The target is a DUF6306 domain-containing protein.

Target sequence: MSKIDTNTFLDFYNMLLEAERAGVTVLSEMNKQVGDQRLKPILEKFLRDEGVNCRILVSLIHDLNAEPSDKTGAFVDKIRALDNLDEKIQLLIRGQEWVARKIREFQSHLPAGSAFLFMDAIKVQHEENVDTLKKYFNR

Starting minibinder sequence: MSKKQKKIIKKLIKRVKEFKKAVKNSDNPWAKIFLKTTLQVYSRRATKKGDPELAKVIKLMLKKI

Co-folded model of the target and the binder:
């Protein structure tokens, strides 16, 4: 922590938290639109996972003796502006890639232990979500 | 098994030991599930890359968690 101050970790965790909250909102709304029996369980799983990720990020912020942001990321507005489900899925893929990339870029600063492992797990989760959506989209 | 595969397996065993220590010291109820899920993905990726021996090692580690 002496090399990178606490505020840098807080900014990183809050950035991810706001993105994952946006994901929860987007996935909840998309599930109301989806009739496809193969896509619906995929999006339901992502929704559950991103909800757990929010709780993990809140826990990490509390470990730094701080209070989490109450904001939701702007990704919600970007998805809502699209009318077509396939366009929403393409943008969702880019959102999942963005989260994985942000964790990959920050990962070298994370201390060994649970923070590193949770971030690695969330990164892997988002990488796998990209693969899952690409397979579904290109079927 | 190649020298490259042995190196990857050594790194993975070390990572699992680090995770077990973190789980023991953590109040977070999702720590064990996140390790299991991550290792399951690494096992599948090993199989996809044509490395079934690495996949087997990872699956054996999963049974010990």
């Amino acid at each position: 922590m002496s090399k990178i101050d606490t505020n840098t970790f807080l900014d990183f965790y809050n950035m991810l938290l706001e993105a994952e909250r946006a994901g929860v909102t987007v996935l909840s709304e998309m599930n109301k639109q989806v009739g496809d029996q193969r896509l619906k369980p995929i999006l339901e799983k992502f929704l559950r996972d991103e909800g757990v990720n929010c709780r993990i990020l809140v826990s990490l912020i509390h470990d730094l003796n701080a209070e989490p942001s109450d904001k939701t990321g702007a990704f919600v507005d970007k998805i809502r502006a699209l009318d077509n489900l396939d366009e929403k899925i393409q943008l969702l893929i880019r959102g999942q890639e963005w989260v994985a990339r942000k964790i990959r870029e920050f990962q070298s600063h994370l201390p060994a232990g649970s923070a590193f492992l949770f971030m690695d797990a969330i990164k892997v989760q988002h990488e796998e979500n990209v693969d899952t959506l690409k397979k579904y989209f290109n079927r | 098994m190649s020298k490259k595969q042995k190196k990857i397996i050594k790194k993975l065993i070390k990572r699992v030991k680090e995770f077990k220590k973190a789980v023991k010291n953590s109040d977070n109820p999702w720590a064990k599930i996140f390790l299991k899920t991550t290792l399951q993905v690494y096992s599948r990726r090993a199989t996809k890359k044509g490395d079934p021996e690495l996949a087997k090692v990872i699956k054996l580690m999963l049974k010990k968690i």

All structures and binding effects described here are computed predictions, not experimental findings.

The first step made four changes to the binder: N25->K, W30->D, Q40->N and P52->K. Of the old residues, only W30 had a steady contact, lying against target V52 and R55. Predicted affinity worsened, so the starting design remained the reference, the best design so far. The variant could not be placed reliably on the target, leaving the cause open.

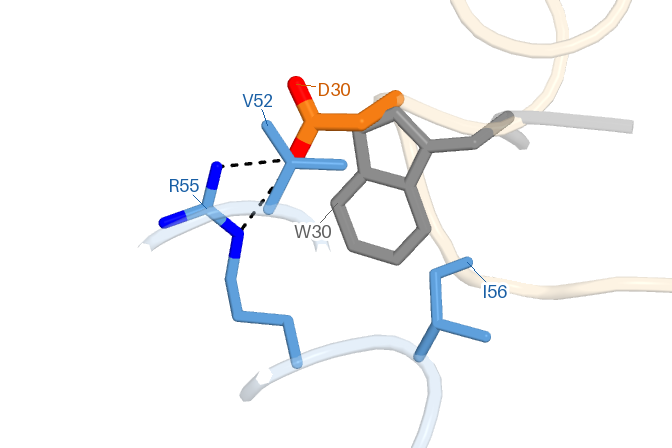
W30->D near target V52, R55 and I56, with the old side chain gray, the new one orange and target residues blue. Each close-up shows one of several predicted models, with close polar atoms joined by dashes; only those that persist from model to model count as bonds in the text.

The second step combined F19->H, T37->F and T38->A. F19 had rested on target L117, T37 had no lasting partner, and T38 had grazed target D120, A121 and V124. The mutant was classed as affinity-enhancing in the prediction and became the reference. In a shifted pose, H19 hydrogen-bonded to target S114 and met F118, while F37 covered target D49, V52 and I56. The added ring may have buried more surface while the small A38 left room to settle, though their effects were not separated.

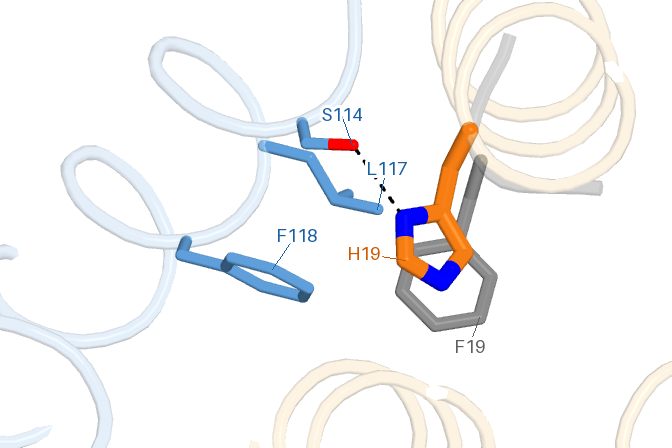
F19->H beside target S114, L117 and F118, with the old binder laid onto the new pose.

Next came L12->I, F37->Y and Y42->I. L12 had brushed target L117, and F37 had covered the patch around target V52. Y42 had packed against target L117, D120 and A121, hydrogen-bonding to D120 and the A121 backbone. This variant showed greatly reduced predicted binding. No dependable structure emerged, but isoleucine lacks the hydroxyl and broad ring of Y42, a plausible cost.

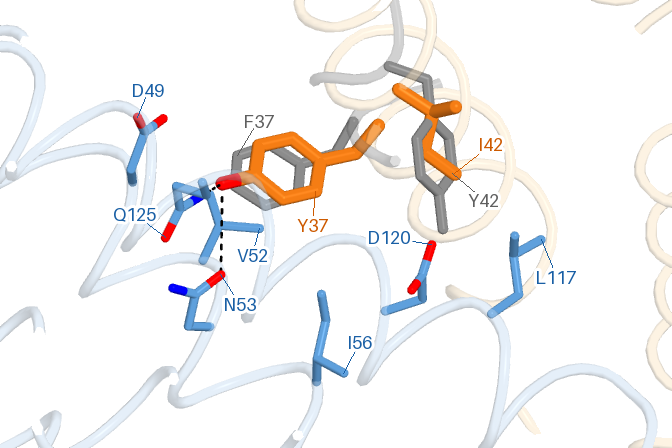
F37->Y and Y42->I with target D49, V52, I56, L117 and D120.

The fourth step paired Y42->H with R45->V on the binder's second helix. Y42 had bonded to target D120 and A121, and R45 had formed salt bridges with target E127 and E128. The pair amounted to a large downgrade in predicted binding. H42 kept a bond to target D120 but not to A121, and V45 merely lay against target V124 and E128. Binder R44 picked up a bridge to E128, apparently too little to replace the lost polar contacts.

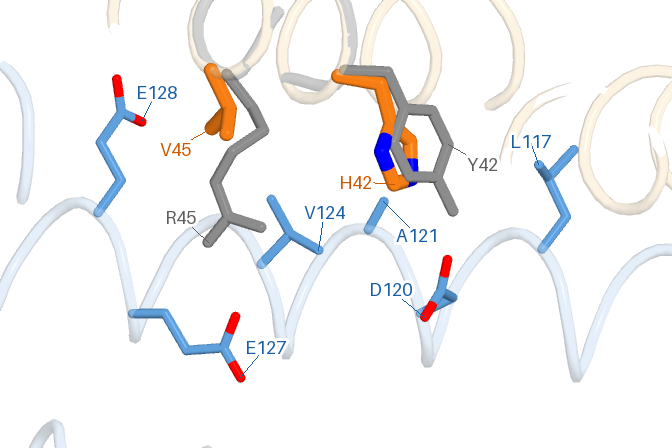
Y42->H and R45->V with target D120, A121, V124, E127 and E128.

F34->L and R44->M followed. F34 had spanned target R55, I56, S59 and F118, while R44 had sat against the similarly charged target K45. The resulting binder was predicted to fall far short of the reference. L34 reached only target I56 and F118, M44 leaned on target E128, and binder H19 lost its bond to S114. Narrower coverage at position 34 may have outweighed any relief from charge repulsion.

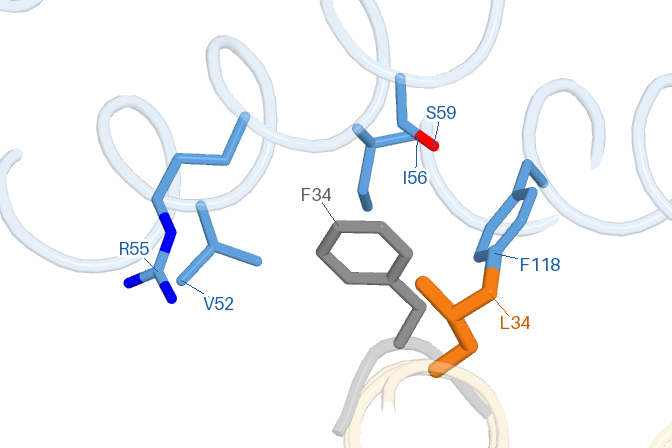
F34->L among target R55, I56, S59 and F118.

The sixth step tried E18->K, H19->F and V41->I. E18 had hydrogen-bonded to the backbone of target G113, H19 had bonded to target S114, and V41 had nestled among target A121, V124 and Q125. Predicted affinity was roughly maintained, and the reference stayed. K18 found no steady partner, F19 touched target S114 and F118 without a hydrogen bond, and I41 kept valine's neighbours. Small gains and losses may have cancelled.

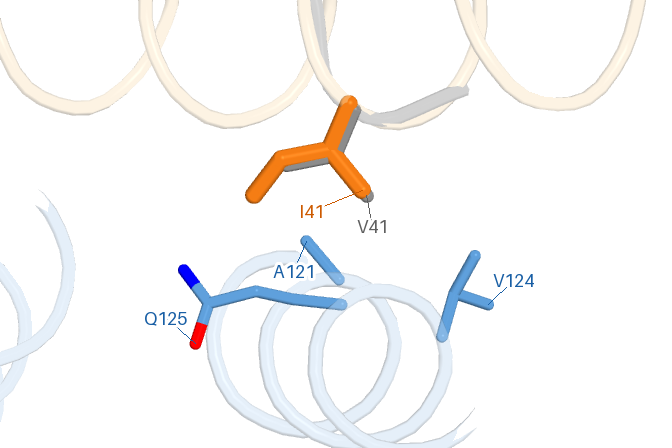
V41->I beside target A121, V124 and Q125.

The seventh step joined E18->K, F37->Y, R44->Y and R45->K. On the target, the old residues had met G113, the V52 patch, K45 and the E127/E128 pair, respectively. The mutant's computed classification was strongly affinity-reducing. Y37 added hydrogen bonds to target D49, N53 and Q125, but the binder's new K45 bridged only to E128, and its H19 left target S114 and F118. New hydrogen bonds must repay the cost of displacing water, so they may have offered little compensation.

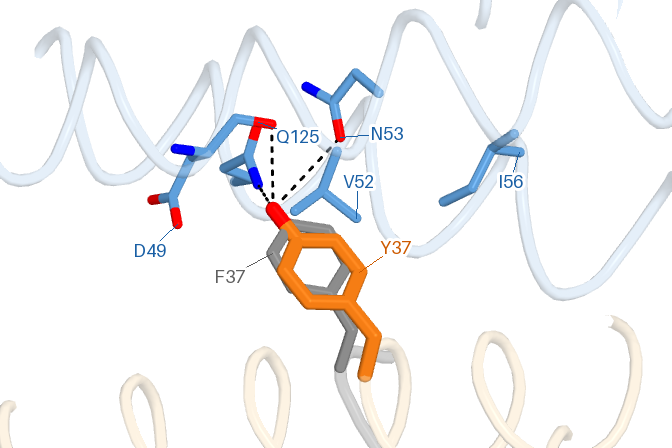
F37->Y with target D49, V52, N53, I56 and Q125.

R44->K and R45->F then replaced the arginine beside target K45 and the one bridging target E127 and E128. The variant showed much weaker modelled binding. K44 still faced a positive charge, while F45 lay on target V124 and E128 without salt bridges. Bonds to target G113 and S114 also disappeared. Like valine and lysine before it, phenylalanine probably could not stand in for a side chain that engaged both acids.

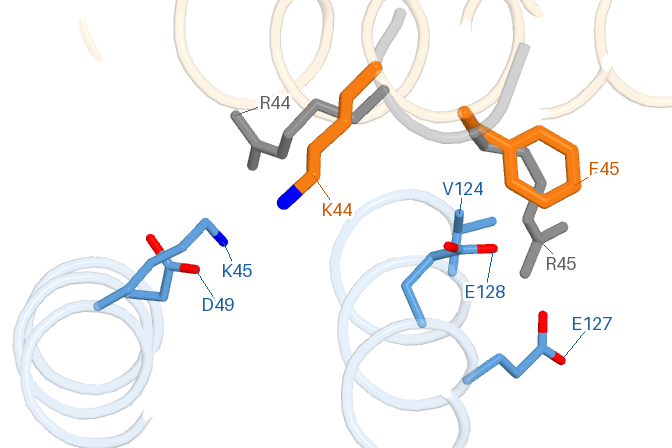
R44->K and R45->F near target K45, V124, E127 and E128.

The ninth step introduced L35->F, Y42->L and K48->F. L35 had skimmed target L117 and F118, Y42 had bonded to target D120 and A121, and K48 had paired with target E128 and D131. This was a steep downgrade in expected binding. The complex was too uncertain to interpret, although the new side chains could supply neither those hydrogen bonds nor those salt bridges.

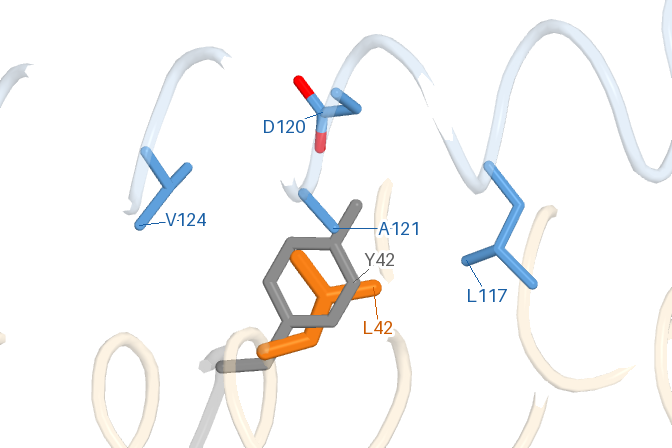
Y42->L with target L117, D120, A121 and V124.

The tenth step applied E18->K and V41->I alone, at the positions touching target G113 and the A121, V124 and Q125 cluster. This binder was predicted to outbind the reference and replaced it. K18 rested on target A112 and G113, the larger I41 presumably filled its site more fully, and binder A38 settled onto target F118. The sixth step differed only in also carrying H19->F, so histidine was favored there, probably for its bond to target S114.

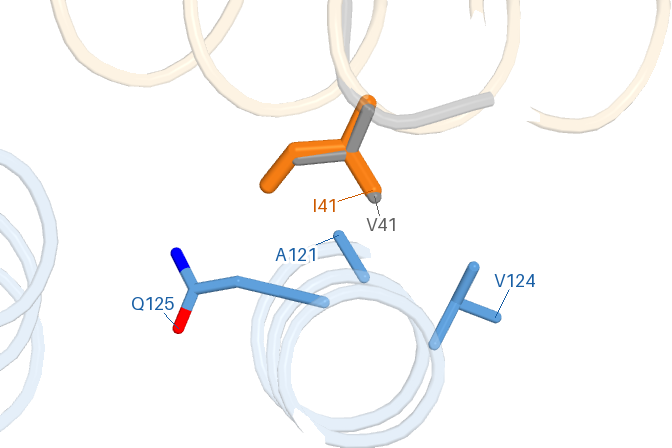
V41->I facing target A121, V124 and Q125.

L12->P, L35->M and R44->Y came next. Both leucines had lightly touched target L117, L35 also grazing F118, and R44 had been near target K45. Computed affinity worsened sharply. M35 met target L117 and Y44 met target E128, but binder K18 lost its contacts and H19 its hydrogen bond. Proline disrupts helices, so P12 may have disturbed the first helix, which carries both residues.

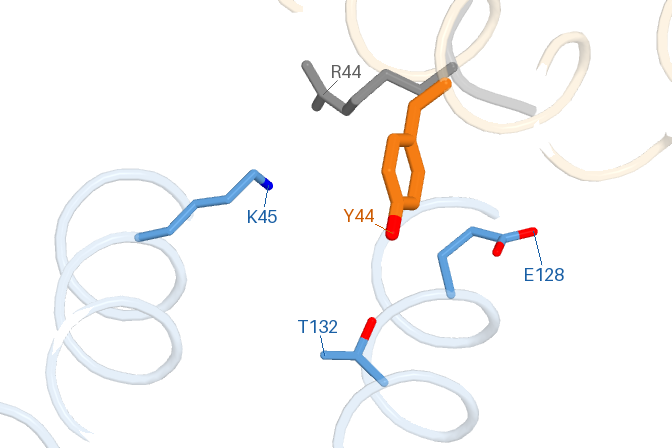
R44->Y near target K45, E128 and T132.

The twelfth step brought L12->F, F34->T, F37->L and I41->Q. L12 had only brushed target L117, the two phenylalanines had shared target I56, and I41 had sat against target A121, V124 and Q125. The prediction classed this mutant as strongly affinity-reducing. It yielded no trustworthy arrangement, but removing two rings and making position 41 polar probably eroded the hydrophobic face of the second helix.

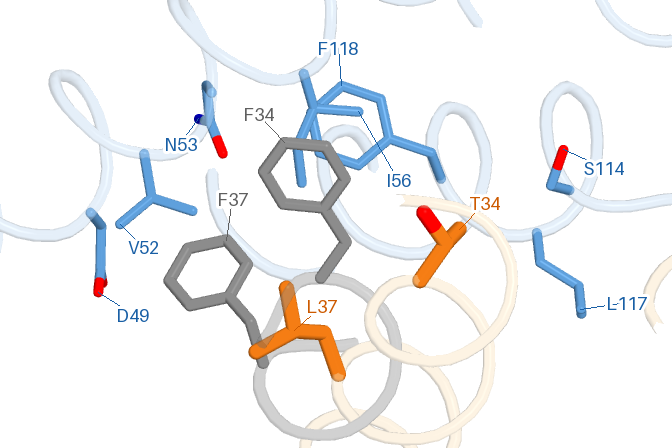
F34->T and F37->L with target D49, V52, I56 and F118.

V23->A and L35->I altered one residue with no regular target contact and another at the fringe of target L117 and F118. The variant showed far lower predicted binding. I35 pressed on target F118, while binder K18 left target A112 and G113 and the H19 bond to S114 vanished. Isoleucine branches close to the backbone and might have altered how the helices sat, though the contacts hardly explained so large a drop.

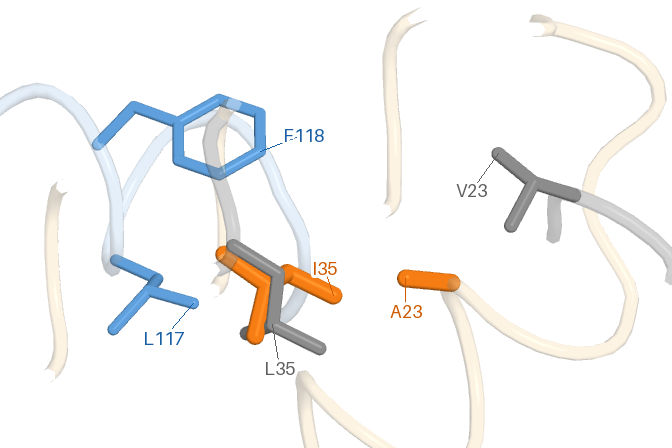
L35->I and V23->A with target L117 and F118.

The fourteenth step combined V23->A, W30->D, A31->S and S43->L. Only W30 had consistently touched the target, at R55. The set proved an upgrade to predicted binding, and all four changes entered the reference. D30 formed a salt bridge with target R55, while the other three still made no steady contact. Charge pairing was a likely contributor, but was not isolated. Both W30->D and V23->A had appeared in rejected variants, showing why a group's result cannot be assigned to each member.

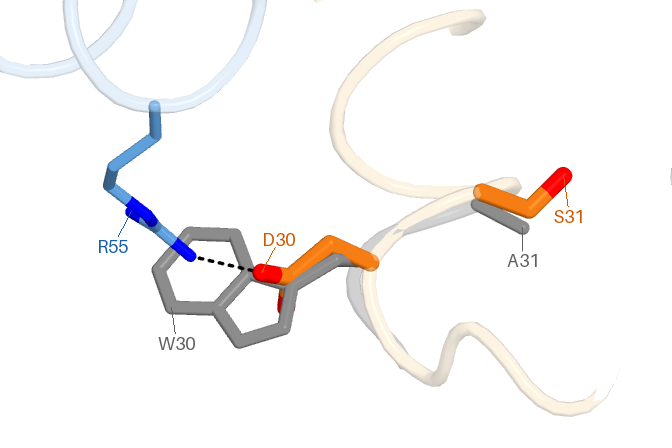
W30->D and A31->S near target R55.

L35->I, Q40->N and K48->R were then tried together. L35 had grazed target L117 and F118, Q40 had no stable partner, and K48 had bridged target E128 and D131. In the model, this binder underperformed the reference. R48 kept both bridges and binder R44 gained hydrogen bonds to target E128 and N129. However, I35 again met target F118 as contacts with A112, G113 and S114 fell away, hinting at the same disturbance as in the thirteenth step.

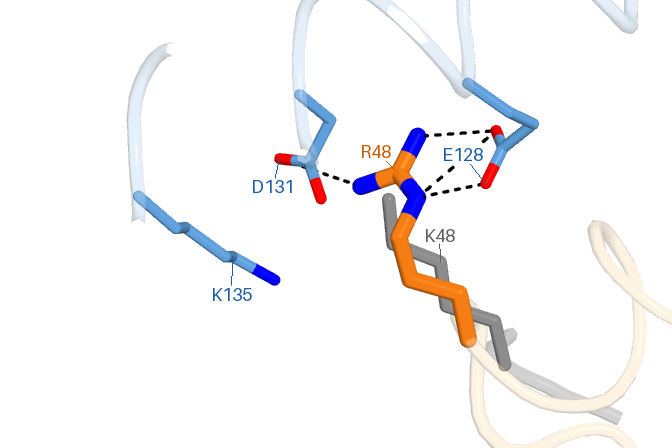
K48->R beside target E128, D131 and K135.

The sixteenth step made K18->L, A22->H, L35->I and R45->N. K18 had lain on target A112 and G113, A22 had no firm contact, L35 had skimmed target L117 and F118, and R45 had bridged target E127 and E128. Predicted affinity worsened. L18 kept lysine's partners, I35 met target L117, and N45 hydrogen-bonded to target E128. Binder R44 gained a bridge to E128 while K48 lost one. Removing the charge at position 45 plausibly weakened the hold on this acidic patch.

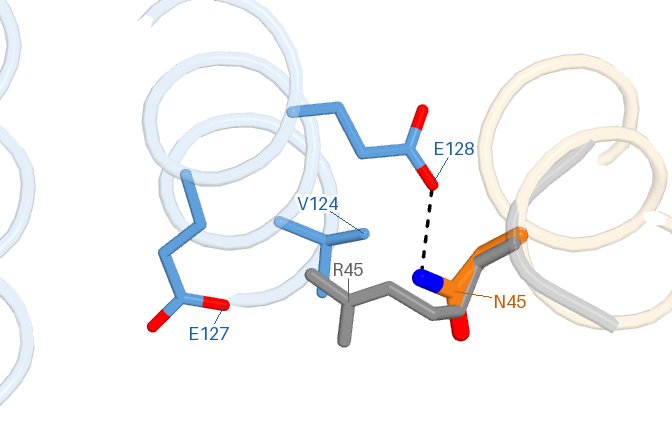
R45->N with target V124, E127 and E128.

Another step combined L12->H, R15->K, V16->A and A38->E. L12 had brushed target L117, while R15, V16 and A38 had rested on target F116, L117 and F118, respectively. The mutant was computed to be severely affinity-reducing. It adopted a different pose, with H12, K15 and A16 around target P111 and E38 bonded to target S114. A charged glutamate may not have fitted the nonpolar space that alanine had occupied.

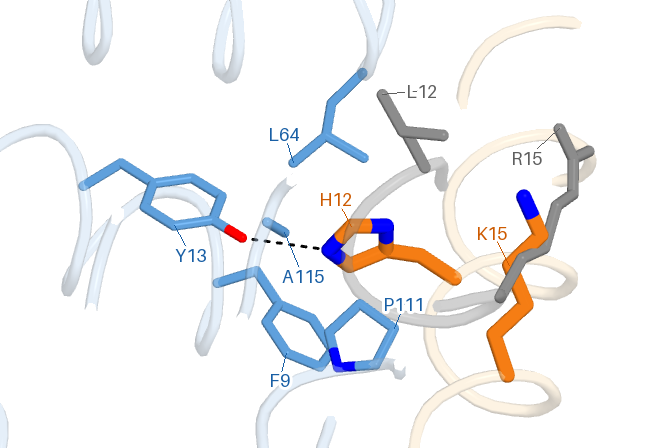
L12->H and R15->K near target F9, Y13, L64 and P111, with the old binder laid onto the new pose.

The eighteenth step tried V16->A, A22->I and K48->R. V16 had leaned on target L117, A22 had lacked a steady partner, and K48 had paired with target E128 and D131. The variant showed reduced predicted binding. R48 preserved the bridges, but A16 scarcely reached target L117, and hydrogen bonds from binder N28 to target S59 and binder Y42 to the L117 backbone were lost. Looser packing around L117 may have contributed.

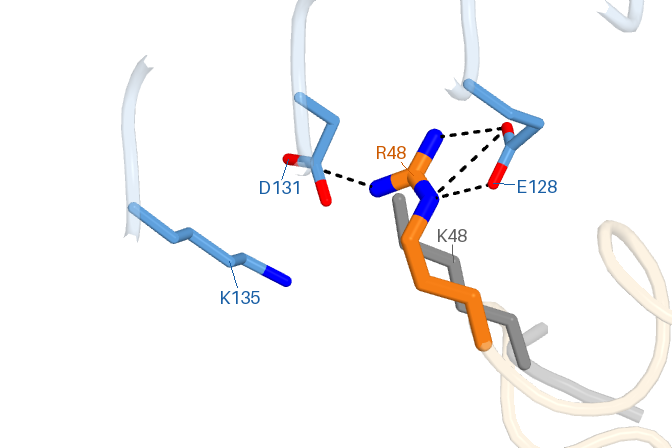
K48->R with target E128, D131 and K135.

The best design overall came from the fourteenth step and was predicted to bind far better than the start, with a confidently modelled interface. It carried E18->K, F19->H, V23->A, W30->D, A31->S, T37->F, T38->A, V41->I and S43->L.

Final sequence: MSKKQKKIIKKLIKRVKKHKKAAKNSDNPDSKIFLKFALQIYLRRATKKGDPELAKVIKLMLKKI

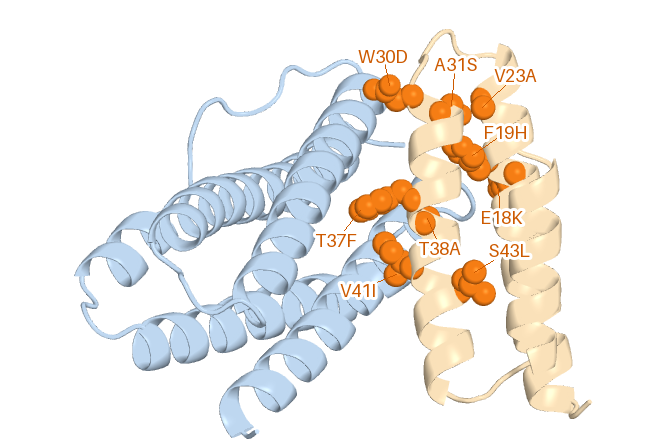
The final complex, with the target pale blue, the binder pale orange and side chains that differ from the start as orange spheres.

Against this target, the predictions favor a helix with a hydrophobic centre and complementary charges at its ends. In the centre, they favor phenylalanines at binder positions 34 and 37 around target I56, a small residue at 38 against target F118, and isoleucine at 41 against target A121, V124 and Q125. Tyrosine at 42 adds packing and hydrogen bonds around target D120. At the ends, the preferred arrangement has an acid at 30 facing target R55, arginine at 45 bridging target E127 and E128, and lysine at 48 bridging target E128 and D131. On the first helix, R15, V16 and K18 cover the target stretch from A112 to L117, and H19 bonds to target S114.

The predictions argue against shrinking F34 or V16, adding a hydroxyl to F37, replacing L35, Y42 or R45, and placing proline in the first helix or a large charged residue at 38. These cautions all come from changes made in groups, so they are less certain than the isolated preference for histidine over phenylalanine at 19.